# Changing a nanobody against an ABM domain-containing protein

The target is an ABM domain-containing protein, or possibly one domain of it. The site spans helical segments, neighbouring loops and a strand near the chain's end. All structures and outcomes here come from computation, not measurement.

Target sequence: MTEVLEITTLQLAGGLTAADFIDANTDINAYLRRQPGFRWRRIVQREDRTILDIVAYDDLARARAGAAGITGEMGDSPVHDTIDHSTVDWQMTTVLQHVEGPRR

Starting nanobody: EVQLVESGGGLVQAGESLRLSCAASGSISDAYYLGWYRQPPGKQREGVAAIIFRGTIEYAESVKGRFAISKANAKNTVYLQMNSLRPEDTAVYYCKVLKDASTYWGQGTQVTVSS

The predicted pose of the binder on its target:
Amino acid sequence: MTEVLEITTLQLAGGLTAADFIDANTDINAYLRRQPGFRWRRIVQREDRTILDIVAYDDLARARAGAAGITGEMGDSPVHDTIDHSTVDWQMTTVLQHVEGPRR
Amino acid sequence: EVQLVESGGGLVQAGESLRLSCAASGSISDAYYLGWYRQPPGKQREGVAAIIFRGTIEYAESVKGRFAISKANAKNTVYLQMNSLRPEDTAVYYCKVLKDASTYWGQGTQVTVSS
């Protein structure tokens, strides 16, 4: 029972902005909140404009199921039109350590 | 794990055709992305053609109308039919597969088009 991060790197389709990508993710975020074992999502951008999309799950089986639905149940999502699919790199990673910050 | 082996490259004259094959060691029917890339001498690797989930096919502008990507799921093989070849198509051609949250690349096959 080891937390898994699904990490996807991508470039946006030509002419689109990070804001366009975030807007296109509204239905994906709702889908993720319904997935067993979904923990959190962080979408970040590097200085070279590369998007890193990080989704945390309870374990690998949950992560694989969540990822499969992105192209299955959510296959018609507008998010897929915002991505240059030729630039996608995709991996599952195992969390070795989590350190919580001070209380807020 | 999926291993990918490209074949079908070689030396041809401008205007001729070649068909590249990418044989996968596992199923490709459920792949998110099946693509061909090329790296011309002294240049960066660039996308050529792809089959994306939902059956969408994309081509680089420079190859539209001349190249055709296809697959045979029963053979776990992706093809690139390259027609009307030009010297600028000279490159090492690579196969890429994204499946099961993993990225796989082949080792490449050389295509050389002489004038």
């Amino acid at each position: 029972m080891t937390e898994v991060l699904e990490i996807t790197t991508l470039q946006l389709a030509g002419g689109l902005t990070a804001a366009d990508f975030i807007d296109a993710n509204t239905d994906i975020n709702a889908y993720l909140r319904r997935q067993p074992g979904f923990r959190w999502r962080r979408i970040v951008q590097r200085e070279d404009r590369t998007i890193l999309d990080i989704v945390a799950y309870d374990d690998l089986a949950r992560a694989r199921a969540g990822a499969a639905g992105i192209t299955g149940e959510m296959g018609d999502s507008p998010v897929h039109d915002t991505i240059d699919h030729s630039t996608v790199d995709w991996q599952m990673t195992t969390v070795l350590q989590h350190v919580e910050g001070p209380r807020r | 794990e999926v291993q990918l082996v490209e074949s079908g490259g070689g030396l041809v004259q401008a205007g001729e055709s070649l068909r590249l094959s990418c044989a996968a060691s596992g199923s490709i029917s459920d792949a998110y992305y099946l693509g061909w890339y090329r790296q011309p001498p002294g240049k960066q690797r660039e996308g050529v053609a792809a089959i994306i989930f939902r059956g969408t096919i994309e081509y680089a502008e420079s190859v539209k109308g001349r190249f055709a990507i296809s697959k045979a799921n029963a053979k776990n093989t992706v093809y690139l039919q390259m027609n009307s070849l030009r010297p600028e198509d000279t490159a090492v051609y690579y196969c890429k597969v994204l499946k099961d949250a993993s990225t796989y690349w082949g080792q490449g096959t050389q295509v050389t088009v002489s004038s």

Numbering is sequential along each chain, with no antibody scheme. Changes are always in the binder, mostly in its binding loops, CDR1 to CDR3. Each design is built on and compared with the reference, the best design so far.

## Glutamate in place of Arg54

Arg54, in CDR2, hydrogen-bonds to the backbone of target Gly75. Computed for this change: much weaker binding. No reliable placement of the binder emerges. Glutamate cannot donate that hydrogen bond, and its negative charge may be repelled by the target's nearby Asp76 and Asp81.

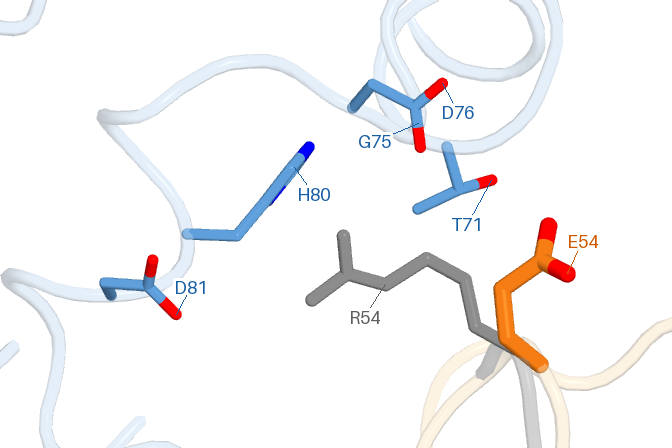
Glutamate in place of Arg54 near Gly75, Asp76 and Asp81, with the old side chain gray, the new one orange and target residues blue. Dashes in these pictures mark polar contacts in a single prediction; a bond that most other predictions lack is treated as absent in the text.

## Glycine in place of Asp30

Asp30, in CDR1, has no lasting contact with the target. Once the change is made, the binder is predicted to grip about as tightly as the reference, which stays. Glycine makes no lasting contact either, so this side chain probably contributes little.

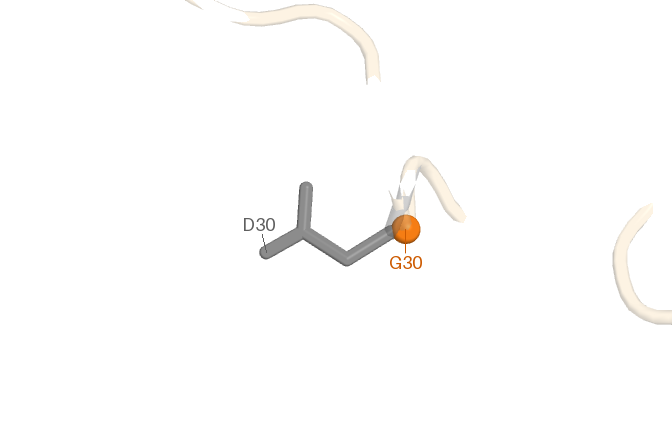
Glycine in place of Asp30, with no target residue close enough to draw.

## Alanine in place of Leu98, threonine in place of Asp100

In CDR3, Leu98 rests against target Val88 and Trp90, while Asp100's backbone hydrogen-bonds to target Arg64. Against the reference, this pair is predicted to be far worse. The complex has no dependable arrangement. Alanine plausibly leaves a hydrophobic gap, though threonine could share the blame.

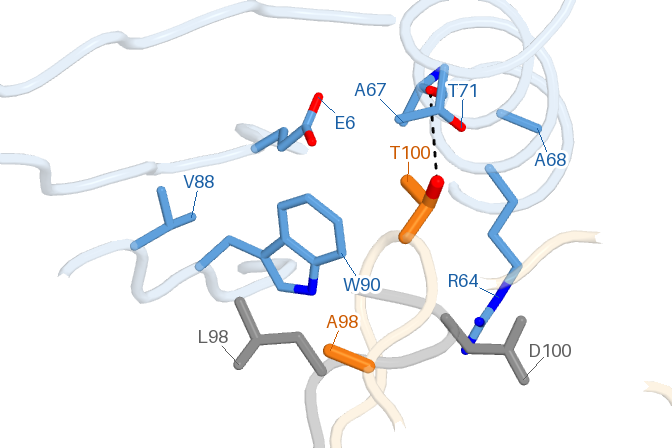
Alanine in place of Leu98 and threonine in place of Asp100, near Arg64, Val88 and Trp90.

## Asparagine in place of Asp100, glutamate in place of Thr103

Asp100 has its backbone bond to target Arg64; Thr103, also in CDR3, hydrogen-bonds to target Asp89 and the Trp90 backbone. These changes leave an about equally good predicted binder, and are not kept.

The binder shifts. Asn100 meets target Ala68, Glu103 has no stable partner, and binder Tyr33 and Tyr37 lose their contacts in the target's His85–Ser86 stretch. New packing, of binder Phe53 on target His85 and binder Ala101 on target Gln91, may compensate.

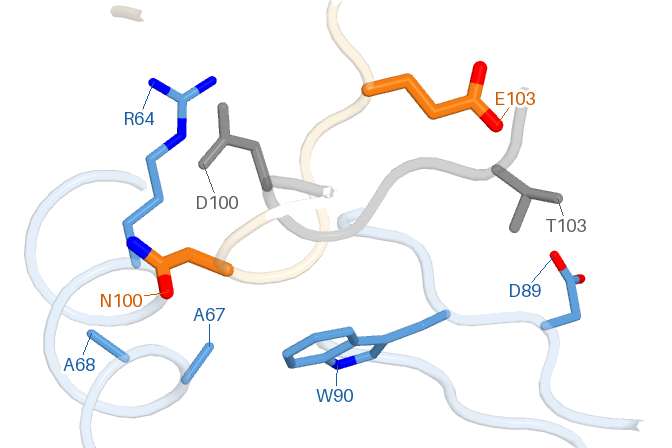
Asparagine in place of Asp100 and glutamate in place of Thr103, near Arg64, Ala68, Asp89 and Trp90.

## Asparagine in place of Phe53

Phe53, in CDR2, lies against target Thr71, Gly75 and His80. The computed result is weaker binding. The binder's position becomes uncertain, probably because a small polar amide cannot cover the surface that the flat ring does.

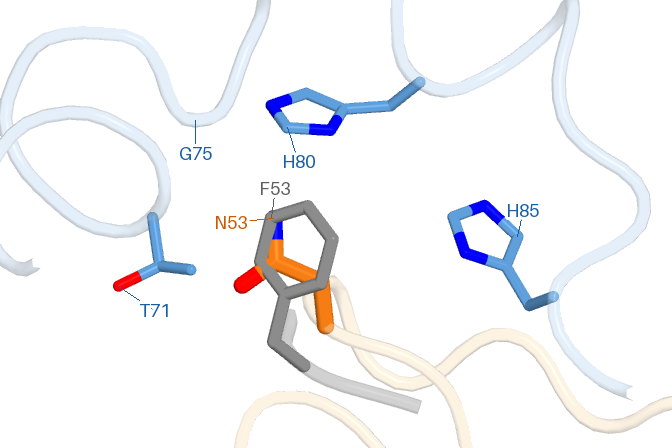
Asparagine in place of Phe53, near Thr71, Gly75 and His80.

## Proline in place of Tyr32

Tyr32, in CDR1, nestles among target Thr71, His85, Val88 and Trp90, and hydrogen-bonds to His85. With proline there, the binder is expected to grip far more loosely. No convincing complex is modelled. Proline lacks both the aromatic ring and the hydroxyl, and may also distort the loop.

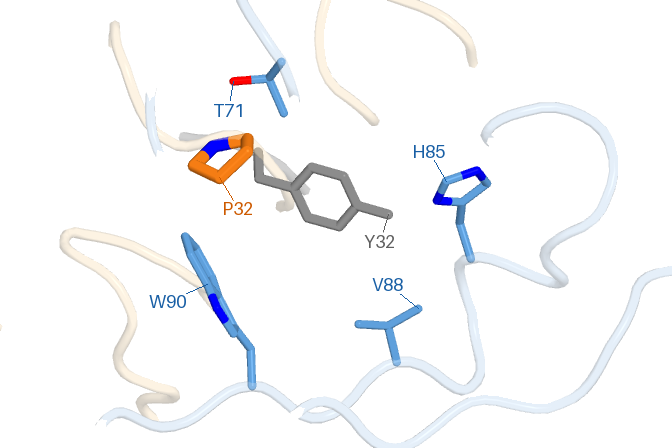
Proline in place of Tyr32, near Thr71, His85, Val88 and Trp90.

## Isoleucine in place of Leu98

Leu98 touches target Val88 and Trp90. Relative to the reference, the prediction is far better, and this design becomes the new reference. Ile98 touches the same residues, so the contacts do not explain the gain. Isoleucine branches closer to the backbone, which may improve the fit or steady CDR3.

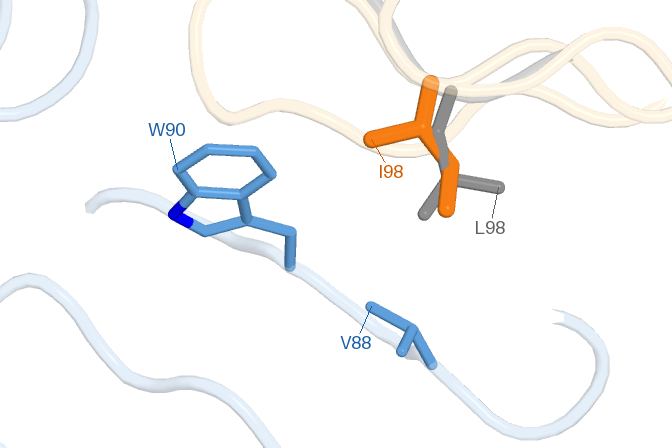
Isoleucine in place of Leu98, beside Val88 and Trp90.

## Valine in place of Ala101

Ala101, in CDR3, sits against target Trp90 and Met92. Valine leaves the nanobody a weaker predicted binder. It keeps those contacts and adds target Gln91, but the reference's backbone-to-backbone hydrogen bond between binder Thr103 and target Trp90 disappears. The extra bulk probably props the loop away from the strand.

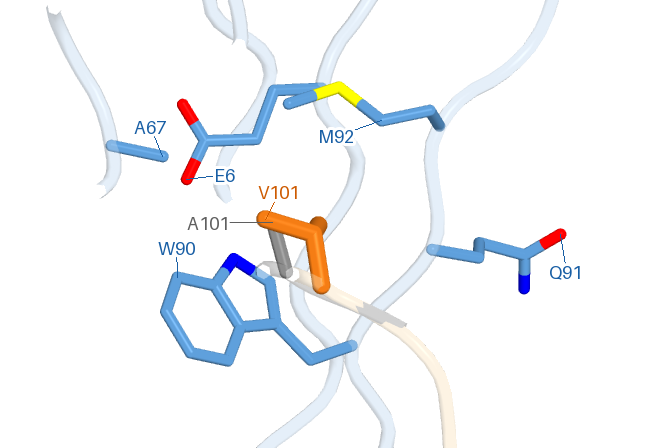
Valine in place of Ala101, near Trp90, Gln91 and Met92.

## Phenylalanine in place of Tyr33, threonine in place of Ser102

Tyr33, in CDR1, leans on target His85 and Ser86; Ser102, in CDR3, only grazes target Trp90. Computed for the pair: tighter binding, and both changes enter the reference alongside Ile98.

Phe33 keeps the same partners, and Thr102 brushes target Arg64 and Trp90. Such similar contacts offer little explanation, and neither change can be credited alone.

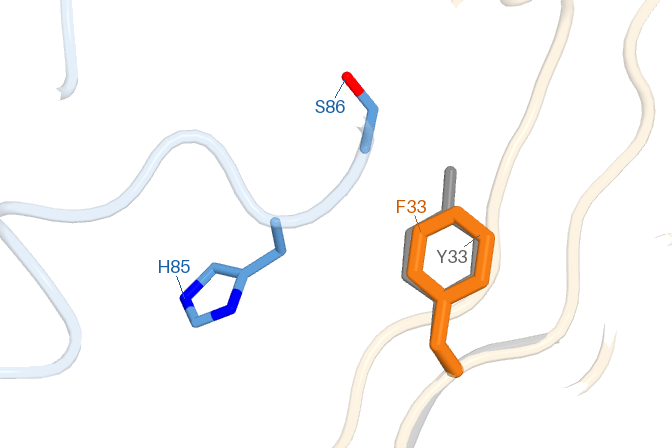
Phenylalanine in place of Tyr33, beside His85 and Ser86.

## Valine in place of Phe33

Phe33 lies against target His85 and Ser86. Once valine replaces it, the predicted grip is about as tight as the reference's, and Phe33 stays. Val33 only just reaches His85, suggesting that a ring here is dispensable.

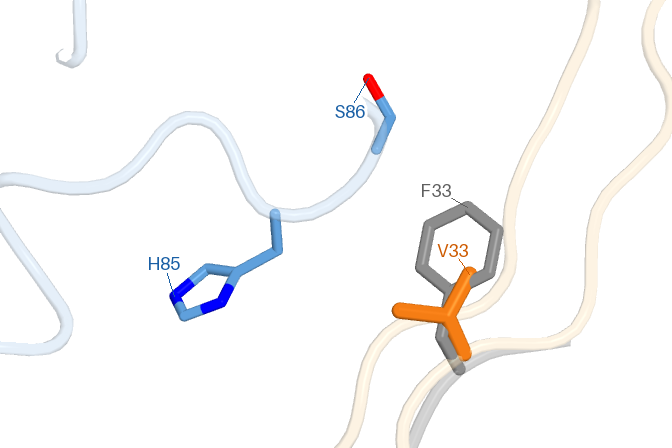
Valine in place of Phe33, near His85 and Ser86.

## Proline in place of Ile98, glycine in place of Asp100

Ile98 contacts target Val88 and Trp90, while Asp100 now only skims target Arg64. Compared with the reference, the modelled binding is far worse. The binder finds no settled position. Proline restricts the backbone and glycine loosens it, so either could disturb CDR3, besides the loss of isoleucine's packing.

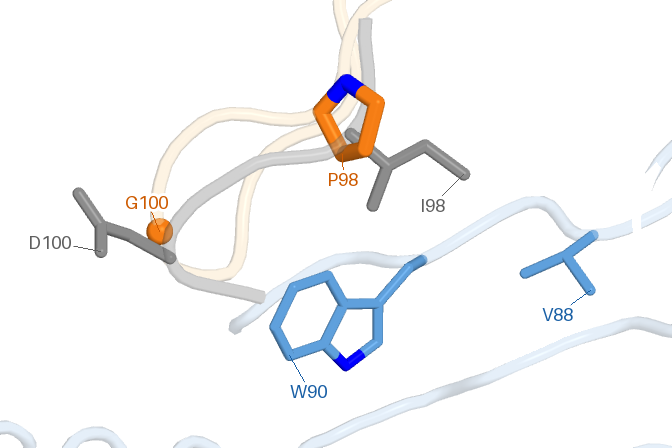
Proline in place of Ile98 and glycine in place of Asp100, near Val88 and Trp90.

## Leucine in place of Ile98

This change restores the starting residue where Ile98 meets target Val88 and Trp90. It leaves a much weaker predicted binder. Leucine again touches both residues. The preference for isoleucine thus holds with Phe33 and Thr102 present, and presumably reflects shape, since the two are isomers.

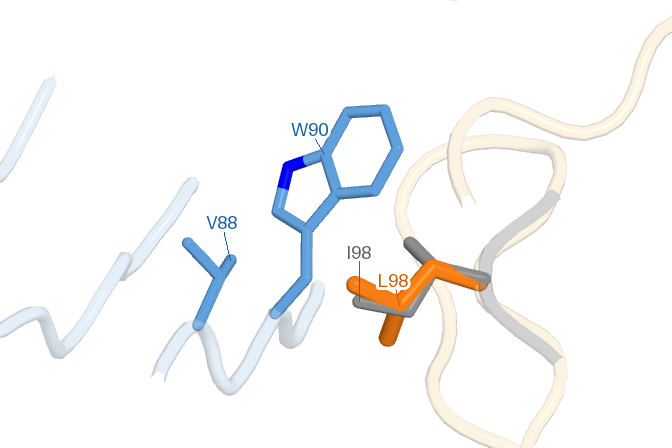
Leucine in place of Ile98, beside Val88 and Trp90.

## Glutamine in place of Phe53

Phe53 still covers target Thr71, Gly75 and His80. The calculation gives much weaker binding for glutamine. No trustworthy placement results. Glutamine is longer than asparagine, yet also falls short, which suggests that reach cannot substitute for a broad nonpolar face.

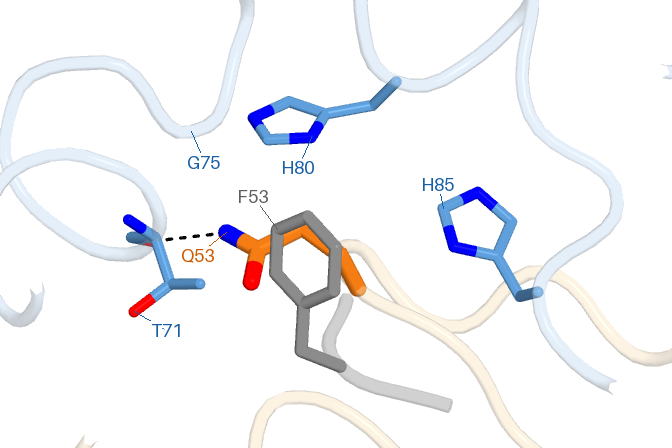
Glutamine in place of Phe53, near Thr71, Gly75 and His80.

## Tryptophan in place of Thr102

Thr102 lightly touches target Arg64 and Trp90. With tryptophan, the binder is predicted to grip more loosely than the reference. Trp102 does settle against target Gln91 and Met92, so added contact is no guarantee of improvement. A large hydrophobic group may be awkward for this part of the loop.

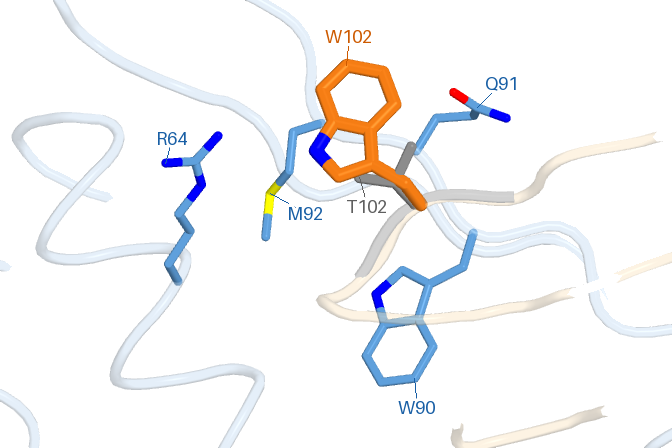
Tryptophan in place of Thr102, near Arg64, Trp90, Gln91 and Met92.

## Tyrosine in place of Thr103

Thr103 hydrogen-bonds to target Asp89 and the Trp90 backbone, including a backbone-to-backbone bond. Set against the reference, tyrosine is predicted to be far worse.

Tyr103 lies against Trp90 and still bonds to both residues, but loses the backbone pairing. Binder Ile52 and Phe53 gain target Ser86 and His85 respectively, while binder Phe33 loses both and Tyr37 loses its bond to Ser86. The ring may force a poorer seating, though the design with Glu103 absorbed similar losses, so they are not a full explanation.

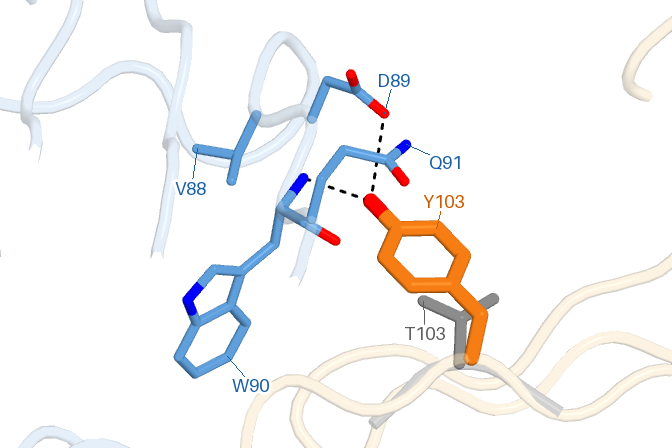
Tyrosine in place of Thr103 near Asp89 and Trp90, with the old binder overlaid on the new pose.

## Phenylalanine in place of Tyr32, methionine in place of Phe53

Tyr32 contacts target Thr71, Val88 and Trp90 and hydrogen-bonds to His85; Phe53 contacts target Thr71, Gly75 and His80. Together the changes leave a far weaker predicted binder. Its placement is unresolved. One change removes a hydroxyl and the other a rigid ring, and their effects cannot be separated.

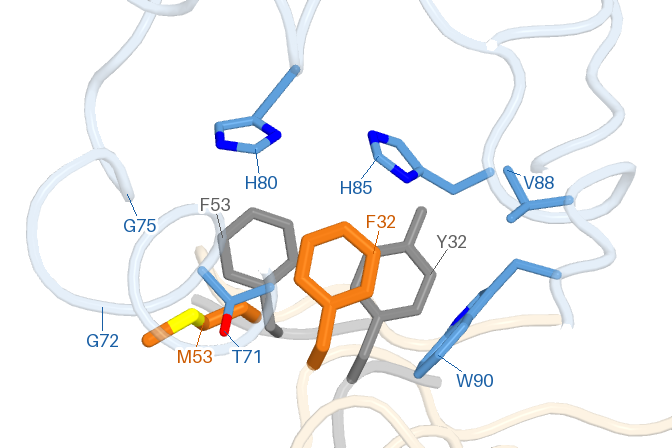
Phenylalanine in place of Tyr32 and methionine in place of Phe53, near Thr71, His80, His85 and Trp90.

## Tryptophan in place of Ala101, leucine in place of Thr102

Ala101 fits against target Trp90 and Met92, and Thr102 grazes target Arg64 and Trp90. Computed for these changes: much weaker binding.

Trp101 additionally reaches target Arg64, Ala67 and Ala68, while Leu102 makes no persistent contact. Binder Ile98 loses target Val88, and Thr103 loses its backbone pairing with Trp90. Crowding at 101 would echo the valine result, but leucine may contribute too.

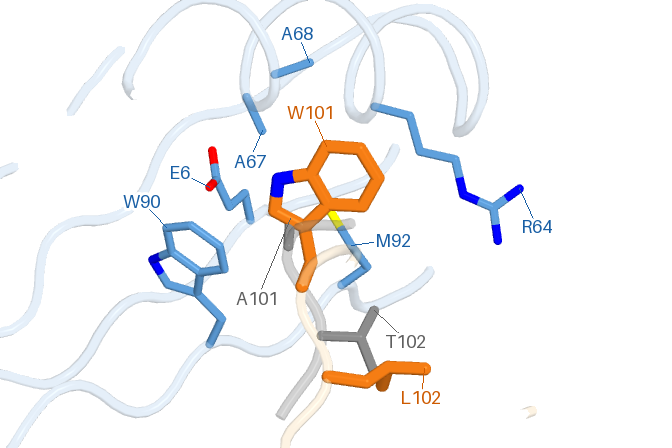
Tryptophan in place of Ala101 and leucine in place of Thr102, near Arg64, Ala67, Trp90 and Met92.

## Methionine in place of Tyr32

Tyr32 bridges target Thr71, His85, Val88 and Trp90. Once methionine takes over, the expected grip is far looser than the reference's. The modelling yields no dependable complex. Methionine is hydrophobic and flexible, so it probably cannot reproduce the ring's shape or the hydrogen bond to His85.

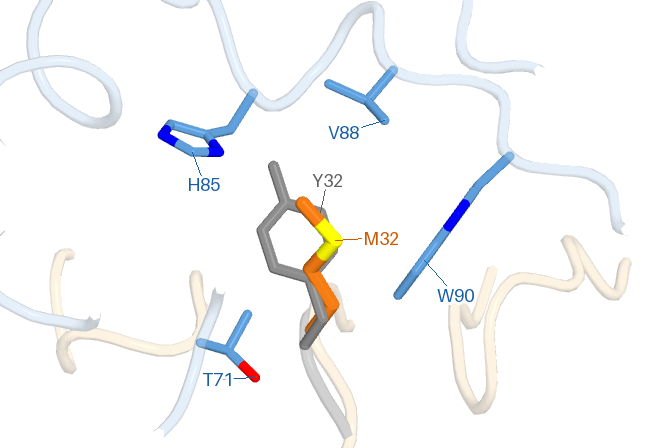
Methionine in place of Tyr32, near Thr71, His85, Val88 and Trp90.

## Isoleucine in place of Thr102

Thr102 makes glancing contact with target Arg64 and Trp90. Against the reference, isoleucine is predicted to be worse. It brushes only Trp90, a difference too small to explain much. As with tryptophan, a larger, greasier side chain may suit this peripheral position poorly.

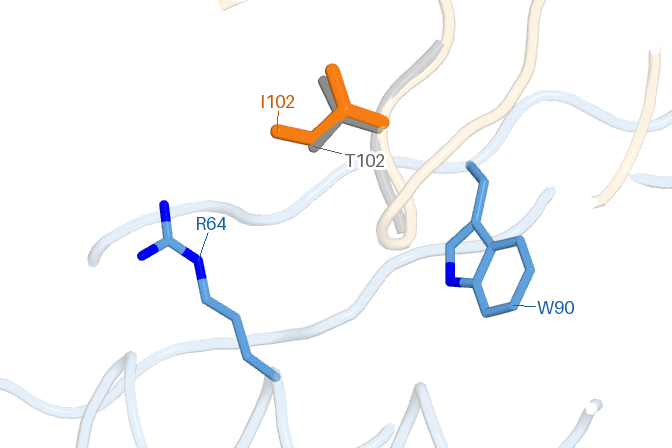
Isoleucine in place of Thr102, near Arg64 and Trp90.

## The resulting design

The best design carries phenylalanine in place of Tyr33, isoleucine in place of Leu98 and threonine in place of Ser102. It is predicted to bind far better than the starting nanobody, with a confidently modelled interface.

Final sequence: EVQLVESGGGLVQAGESLRLSCAASGSISDAYFLGWYRQPPGKQREGVAAIIFRGTIEYAESVKGRFAISKANAKNTVYLQMNSLRPEDTAVYYCKVIKDATTYWGQGTQVTVSS

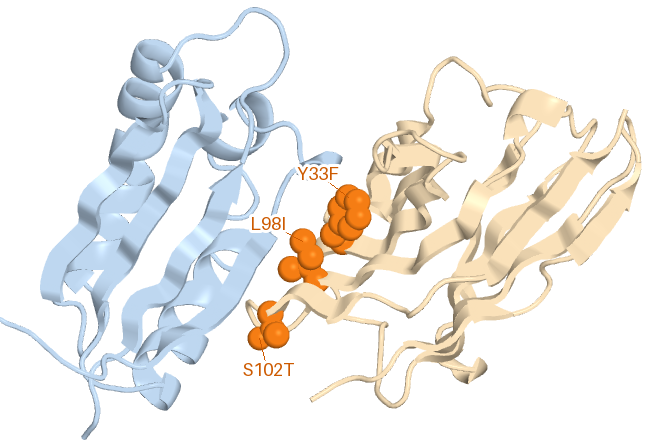
The final complex, with the target pale blue, the binder pale orange and the changed side chains as orange spheres.

## What this target wants from a binder

The predictions favor close hydrophobic packing on target Val88 and Trp90, with isoleucine at binder position 98 distinctly preferred to leucine. They favor tyrosine at 32, offering a ring and a hydrogen bond to target His85; phenylalanine at 53, covering target Thr71, Gly75 and His80; and arginine over glutamate at 54, by the target's Gly75 backbone.

Along the target's strand, they favor compact residues: alanine at 101, a small polar side chain at 102, and threonine at 103, bonding to target Asp89 and Trp90, although glutamate at 103 is tolerated alongside Asn100. Positions 30 and 33 appear more forgiving.

The final model also has binder Tyr37 bonding to the target backbone at Ser86, Lys96 doing so at Ser86 and Val88, Ile52 touching target His85, and Glu58 near the like-charged target Asp84. None of these binder residues is varied, so their importance is untested.

The predictions argue against removing the rings at 32 and 53, placing negative charge at 54, or adding bulky hydrophobic side chains at 101 to 103, where extra contact repeatedly comes with weaker computed binding.